The starting design was a nanobody set against a bacterial NADPH-dependent FMN reductase-like domain-containing protein, with all three CDRs on the target. Every structure and change in binding described here came from prediction, with nothing measured at the bench.

Target: MQKIEILIGSPRKRGNTFSLAEMLIQNLDKEKTISDTTYLYDFEIKPCNDCRACKKGKMECVIDDDMKEICQRLENSDIIIIGTPIYWFGPSAKTKLMLDRFRPYFANKKLAGKMASLLLPSGTGKPDCDLTIEMFKRSFEALGIKYIGAVTAKAFDIGEAGKDKNAIASIVELSAQIN

Starting nanobody: EVQLLESGGGLVQAGDSLRLSCAASGRTFSLNYMGWFRQAPGKEREFVAAINLGFGSTYYADSVKGRFTISRDNAKNTVYLQMNSLKPEDTAIYYCAAGTSWDYLVGDSSGGKSYWGQGTQVTVSS

The two are predicted to dock like this:
């Protein structure tokens, strides 16, 4: 049973980011996969304060907030799905807060060997996503995480991601890689 | 911290229906699954049904498929177990359970938290 952690970085619980995640889940083999969801905007994630404590000792972040629970979920997964709307060519603020808090994983390598992909709704679709994709690809490489692709969708208004034929095809391809 | 409050148990005759309810309160945004387990006298606790709180996927033990339906109220952090065509073999204490991951709900204790209600008695007479 492959364990999938789906991180929803949208402030909207039922927006296009959720719709892409739902489409993915509907294409997964329920007998071979199990999926858990974390709505990042429900969790308290303080910014990294550059204290560098995670470079020594236990190689863990010393900030006592909800990132501890998110870390447990990531570490227990086989596949990490990061969904975020594109705001100003980057991820949502909450998604970036989470990414900044991955700093201990550079030292302790607890996410190394896992697979990751992205679900990226945006106003104009794929052209808006290139910088965000590159940022995540480099982040994953630094952490030893295997990037297995991104789903981009042209989705300005709620509901539009489900109508993007290219996004639908990309969901099917991604699901085939997960099985 | 999450608290679970069960209701709806009772004594019924074979063929009857019952509806169990379980309301979650506290830090409910962290939950991914809610469901039901049961324990008959002298037997181990067994899985009955569960629902994914995000995407609504449902899971059932083979012994209850087609007779029991798990559902949830989107607004109230409440799950229901509709138990139709009850049999004497369904007699048990029914426990509501919730977990932050599937593994904690179904007995693999790595990486998450699980929460349990107090149990509610269901007795099905011949």
């Amino acid at each position: 049973m492959q364990k999938i952690e789906i991180l929803i970085g949208s402030p909207r619980k039922r927006g296009n980011t959720f719709s892409l995640a739902e489409m993915l889940i509907q294409n997964l083999d329920k007998e071979k996969t199990i999926s858990d969801t974390t709505y990042l905007y429900d969790f308290e994630i303080k910014p990294c304060n550059d204290c560098r404590a995670c470079k020594k000792g236990k190689m863990e972040c010393v900030i006592d907030d909800d990132m501890k629970e998110i870390c447990q979920r990531l570490e227990n997964s086989d596949i990490i799905i990061i969904g975020t709307p594109i705001y100003w060519f980057g991820p949502s603020a909450k998604t970036k807060l989470m990414l900044d808090r991955f700093r201990p994983y550079f030292a302790n390598k607890k996410l190394a060997g896992k697979m990751a992909s992205l679900l990226l709704p945006s106003g104009t679709g794929k052209p808006d996503c290139d910088l965000t994709i590159e940022m995540f690809k480099r982040s994953f490489e630094a952490l030893g995480i295997k990037y297995i692709g991104a789903v981009t969708a042209k989705a300005f208004d709620i509901g539009e991601a489900g109508k993007d034929k290219n996004a639908i095809a990309s969901i099917v391809e991604l699901s085939a890689q997960i099985n | 911290e999450v608290q679970l409050l069960e209701s709806g148990g009772g004594l019924v005759q074979a063929g009857d229906s019952l509806r169990l309810s379980c309301a979650a309160s506290g830090r409910t945004f962290s939950l991914n699954y809610m469901g039901w387990f049961r324990q008959a006298p002298g037997k181990e606790r067994e899985f009955v049904a569960a629902i994914n709180l995000g995407f609504g996927s449902t899971y059932y033990a083979d012994s209850v498929k087609g007779r029991f339906t798990i559902s949830r109220d989107n607004a109230k952090n409440t799950v229901y177990l509709q138990m139709n065509s009850l049999k004497p073999e369904d007699t048990a204490i029914y426990y509501c359970a919730a977990g932050t991951s599937w593994d904690y709900l179904v007995g693999d204790s790595s990486g998450g938290k699980s929460y349990w209600g107090q149990g509610t008695q269901v007795t099905v007479s011949s």

Numbering is sequential along each chain and follows no antibody scheme. The binder lay across the target strand around Ile34 to Thr37, hydrogen bonding to it through Asn32, Tyr33 and Asn52. On one side, binder Phe55 sat against a largely hydrophobic patch. On the other, binder Phe29 rested on target Asp42 and Phe43, while Arg27 formed salt bridges with target Asp66 and Glu69.

## Variant 1

Asn32→His/Trp102→Ile changed two residues on that strand. Asn32 had lain against target Asp36 and Thr37, hydrogen bonding to the Thr37 backbone, and Trp102 had covered target Ile34. Predicted affinity fell sharply, and the model could not place the binder reliably. A poorly fitting histidine or the loss of the indole could each have been responsible.

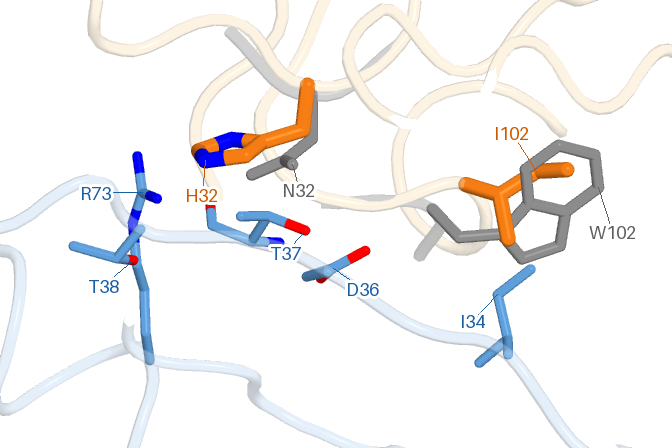
Asn32→His/Trp102→Ile laid onto the earlier pose near target Ile34, Asp36 and Thr37, with old side chains gray, new ones orange and target residues blue. Each close-up shows one of several predicted models, with close polar atoms joined by dashes; the text follows the consensus of the predictions, so the two can differ.

## Variant 2

In Tyr33→Ser/Gly54→Ser, the tyrosine had contacted target Ile34 and hydrogen bonded to Asp36 and the Ser35 backbone; the glycine had only grazed target Arg14, Phe18 and Tyr39. The pair was predicted to be beneficial and became the incumbent. Ser33 made no lasting contact, but binder Ser101 picked up a hydrogen bond to target Asp36. Ser54 bonded to target Tyr39 and, through backbone, Arg14, which may have outweighed the lost ring.

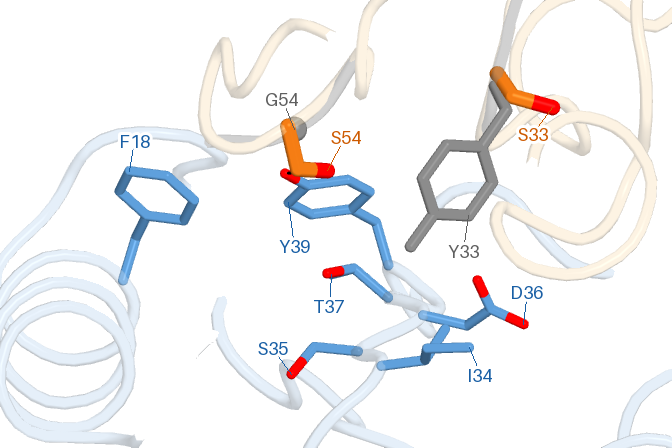
Gly54→Ser/Tyr33→Ser with target Phe18, Ile34, Asp36 and Tyr39.

## Variant 3

Phe55→Tyr/Thr100→Leu altered the ring lying on target Ile6, Phe18, Glu22 and Ile25, and a threonine at the fringe of target Asp36, Glu69 and Arg73. It was predicted to be severely damaging, and no dependable pose emerged. A hydroxyl is costly to bury against nonpolar side chains, which may explain this, although the leucine could also have contributed.

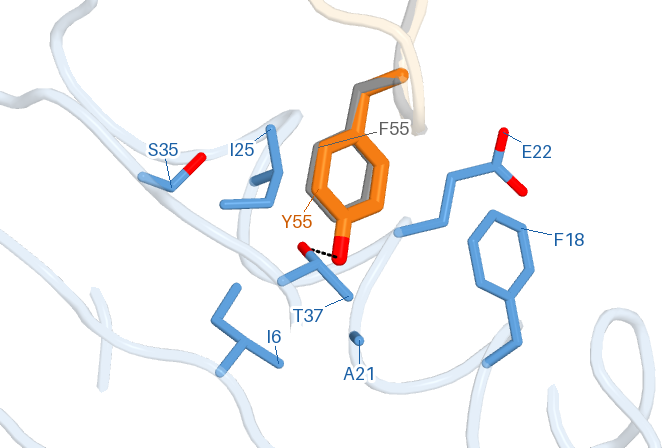
Phe55→Tyr among target Ile6, Phe18, Ala21, Glu22 and Ile25.

## Variant 4

Phe29→Leu/Asn32→Tyr replaced the CDR1 residues resting on target Asp42 and Phe43 and on Asp36 and Thr37, respectively. Predicted affinity dropped steeply, leaving the binding mode uncertain. Leucine lacks a flat aromatic face, and tyrosine may have been too bulky for the asparagine's place beside the strand.

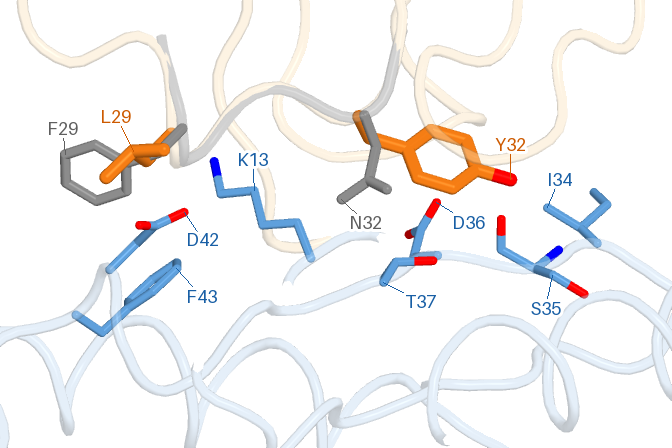
Asn32→Tyr/Phe29→Leu laid onto the earlier pose beside target Asp36, Thr37, Asp42 and Phe43.

## Variant 5

Phe29→Thr/Ser109→Lys again took the ring off target Asp42 and Phe43, and changed a CDR3 serine that brushed target Lys3. This was predicted to weaken binding greatly. Thr29 reached Asp42 alone, Lys109 found no stable partner, and binder Arg27 lost its salt bridge to target Glu69. The ring may therefore have helped seat the neighboring part of CDR1.

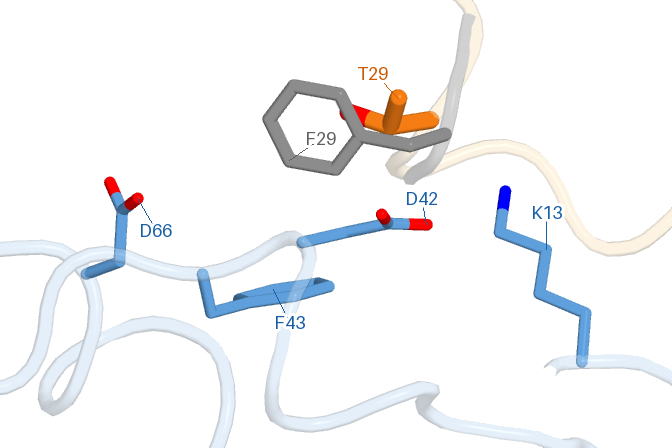
Phe29→Thr near target Lys13, Asp42, Phe43 and Asp66.

## Variant 6

Ser33→Trp/Ser57→Thr involved one serine with no persistent contact and another just within reach of target Lys30. Predicted affinity rose, making this the incumbent. Trp33 lay on target Ile34 and hydrogen bonded to Asp36, a bond that binder Ser101 gave up. Thr57 settled against target Lys30, binder Thr58 and Tyr59 made backbone-mediated hydrogen bonds to it, and Tyr59 also reached Ile34. An indole offers both nonpolar surface and a donor, which plausibly suited the Ile34 and Asp36 pair, though the threonine may have shared the credit.

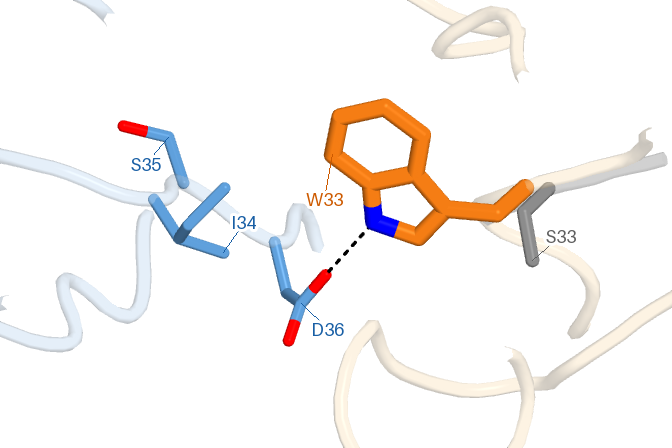
Ser33→Trp beside target Ile34, Ser35 and Asp36.

## Variant 7

Phe29→Tyr/Phe55→Ile changed the ring on target Asp42 and Phe43 and the ring on target Ile6, Phe18, Ala21, Glu22 and Ile25. The combination was predicted to be deleterious. Tyr29 kept its partners, whereas Ile55 no longer reached Ile6 or Ala21. The shorter side chain probably underfilled the patch, despite new packing of binder Ser54 against target Thr37 and Tyr39.

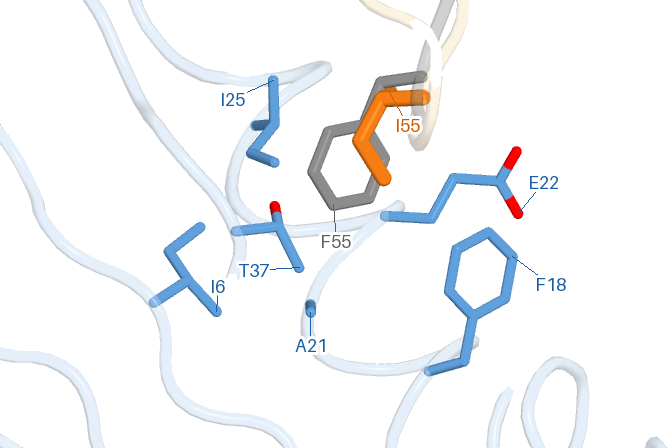
Phe55→Ile with target Ile6, Phe18, Ala21, Glu22 and Ile25.

## Variant 8

Asn32→Lys/Tyr59→Gln removed the amide bonded to the target's Thr37 backbone and the ring spanning target Lys30 and Ile34. The variant was predicted to be highly damaging and yielded no trustworthy complex. Lysine might have seemed a match for nearby target Asp36, but a long, flexible amine is probably a poor stand-in for a compact amide. The glutamine's share could not be separated.

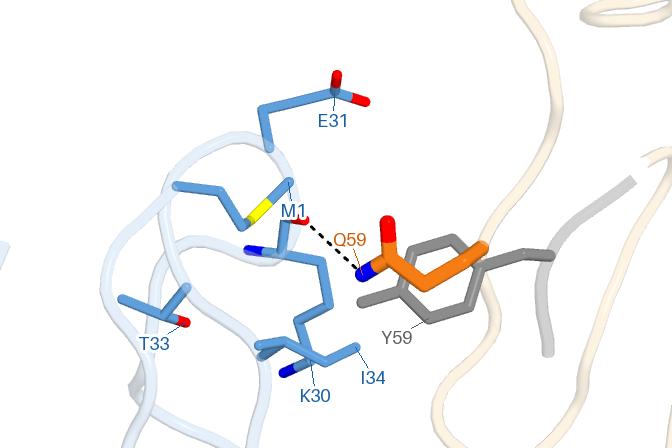
Tyr59→Gln near target Lys30, Glu31, Thr33 and Ile34.

## Variant 9

Asn32→Ser/Ser54→Asp shortened the residue on target Asp36 and Thr37 and charged the one hydrogen bonded to target Tyr39. Predicted affinity fell a long way. Asp54 looked well accommodated, keeping that bond and adding a salt bridge to target Arg14. Ser32, however, scarcely reached Thr37, binder Arg27 lost its salt bridges, and Phe29 slipped off target Phe43. This suggested that Asn32 had been holding CDR1 in place.

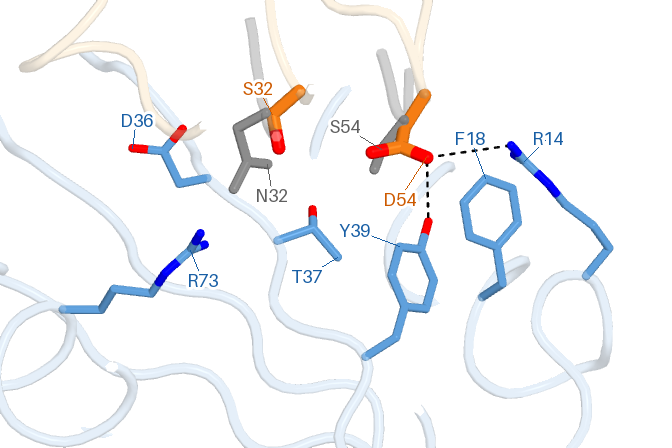
Ser54→Asp/Asn32→Ser with target Arg14, Asp36, Thr37 and Tyr39.

## Variant 10

Thr58→Tyr/Tyr59→Leu changed neighboring CDR2 residues, both hydrogen bonded to target Lys30, with Tyr59 also leaning on it and on Ile34. The mutations were predicted to weaken binding. Tyr58 held no contact and Leu59 only skimmed Ile34. Losing this grip on the Lys30 loop was the likely cost, which a new backbone hydrogen bond from binder Thr100 to target Arg73 did not offset.

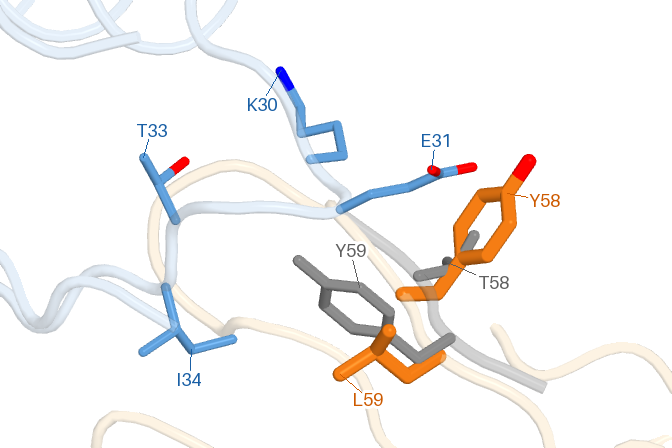
Tyr59→Leu/Thr58→Tyr beside target Lys30 and Ile34.

## Variant 11

Tyr59→Gly/Asp103→Ser removed the ring on target Lys30 and Ile34 and the CDR3 salt bridge to target Lys3. The change was predicted to be neutral, and the incumbent stayed. Gly59 left the interface, and binder Trp33 and Asn52 lost their hold on the strand. CDR3 took over: Ser103 and Val106 met target Ile34, while Ser101 and Ser103 hydrogen bonded to Asp36. The rearrangement apparently compensated for the losses.

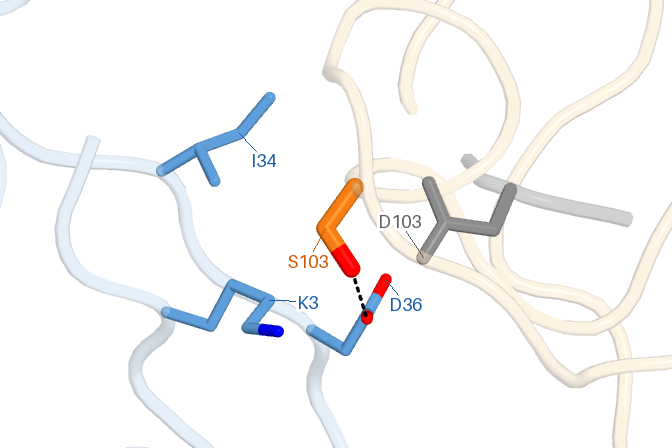
Asp103→Ser with target Lys3, Ile34 and Asp36, the old binder laid onto the new pose.

## Variant 12

Tyr59→Leu/Lys113→Trp replaced the same tyrosine on target Lys30 and Ile34, plus a CDR3 lysine that grazed target Gln72. It was predicted to be strongly deleterious. Neither new residue engaged the target, binder Thr57 and Thr58 let go of Lys30, and Asp103 lost its packing on target Lys3. CDR2 seemed to loosen, this time without compensation, and the bulky tryptophan may have disturbed CDR3.

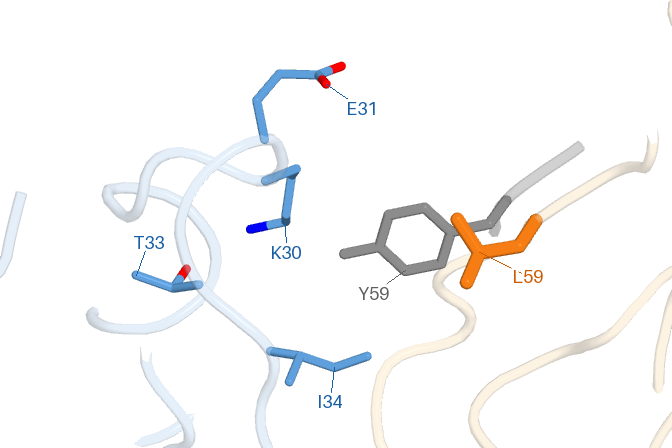
Tyr59→Leu near target Lys30, Glu31, Thr33 and Ile34.

## Variant 13

Phe29→Met/Asn32→Asp exchanged the ring on target Asp42 and Phe43 and the amide on target Asp36 and Thr37. A large fall in affinity was predicted. Met29 made only glancing contact with Asp42. Asp32 preserved the backbone hydrogen bond but put a negative charge beside Asp36, and binder Arg27, Trp33 and Asn52 each lost a contact. Both repulsion and poorer packing could have contributed.

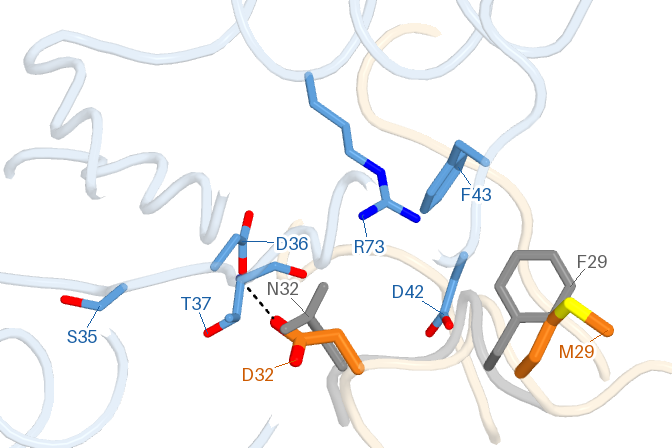
Asn32→Asp/Phe29→Met with target Asp36, Thr37, Asp42 and Phe43.

## Variant 14

Phe55→Met/Thr57→Phe changed the ring in the hydrophobic patch and the threonine against target Lys30. Predicted affinity declined. Met55 reached the same target residues as the phenylalanine, while Phe57 left Lys30 for target Ile25. The contacts gave no clear explanation, though a flexible methionine may have filled the patch less snugly.

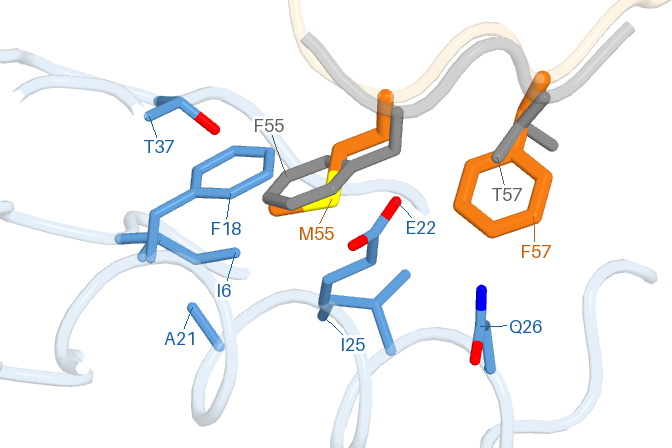
Phe55→Met/Thr57→Phe with target Ile6, Phe18, Glu22 and Ile25.

## Variant 15

Ser109→Arg/Lys113→Gly altered the edge of CDR3, where the serine had no steady partner and the lysine just reached target Gln72. The pair was predicted to be advantageous and became the incumbent. Arg109 hydrogen bonded to target Asn76, and Gly113 made no lasting contact. The long guanidinium side chain may have secured this edge, though glycine could also have eased the loop's conformation.

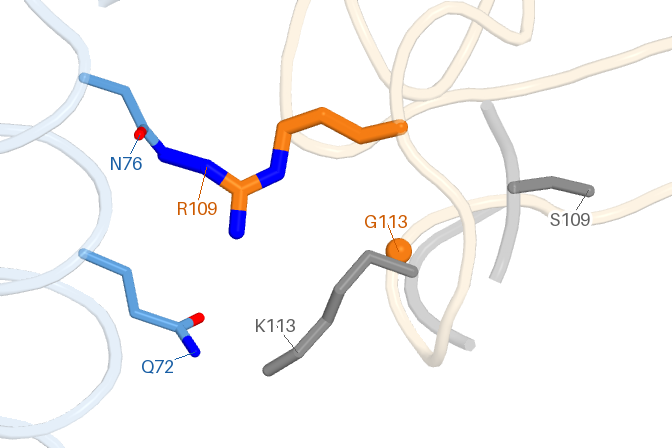
Ser109→Arg/Lys113→Gly near target Gln72 and Asn76, the old binder laid onto the new pose.

## What the predictions favored

Variant 15 was the best overall, carrying Tyr33→Trp/Gly54→Ser/Ser57→Thr/Ser109→Arg/Lys113→Gly relative to the start. Its interface was modelled confidently, and its predicted affinity was far higher.

Final nanobody: EVQLLESGGGLVQAGDSLRLSCAASGRTFSLNWMGWFRQAPGKEREFVAAINLSFGTTYYADSVKGRFTISRDNAKNTVYLQMNSLKPEDTAIYYCAAGTSWDYLVGDRSGGGSYWGQGTQVTVSS

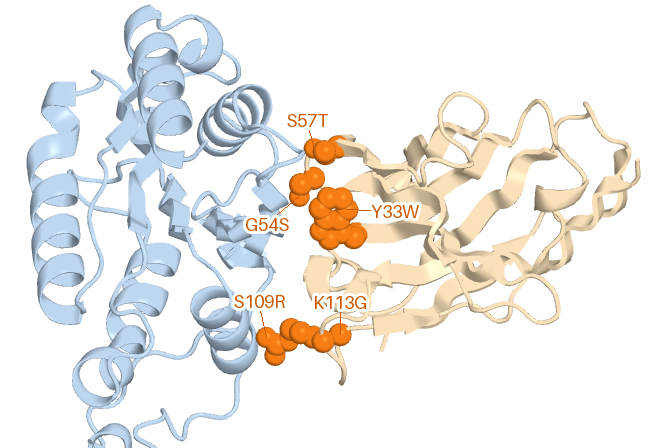
The whole final complex, with the target pale blue, the binder pale orange and side chains that differ from the start as orange spheres.

Since mutations always came in pairs, preferences at single positions remained inferences. At the core, the predictions favored a compact, neutral asparagine at binder position 32 against target Asp36 and Thr37, an aromatic ring at 29 on target Phe43, and phenylalanine at 55 in the patch around target Ile6, Phe18 and Ile25. Every variant that altered one of these lost predicted affinity.

Around that core, they favored binder Trp33 across target Ile34 and Asp36, Ser54 bonded to target Tyr39, and Thr57, Thr58 and Tyr59 along target Lys30, although Tyr59 was dispensable when CDR3 rearranged. At the edges, binder Arg27 stayed paired with the acidic target helix, and Arg109, introduced with Gly113, reached target Asn76.

The changes to avoid, on these predictions, were bulk, charge or truncation at binder position 32, loss of the ring at 29, a hydroxyl or nonaromatic side chain at 55, and giving up the hold on target Lys30 with nothing to replace it.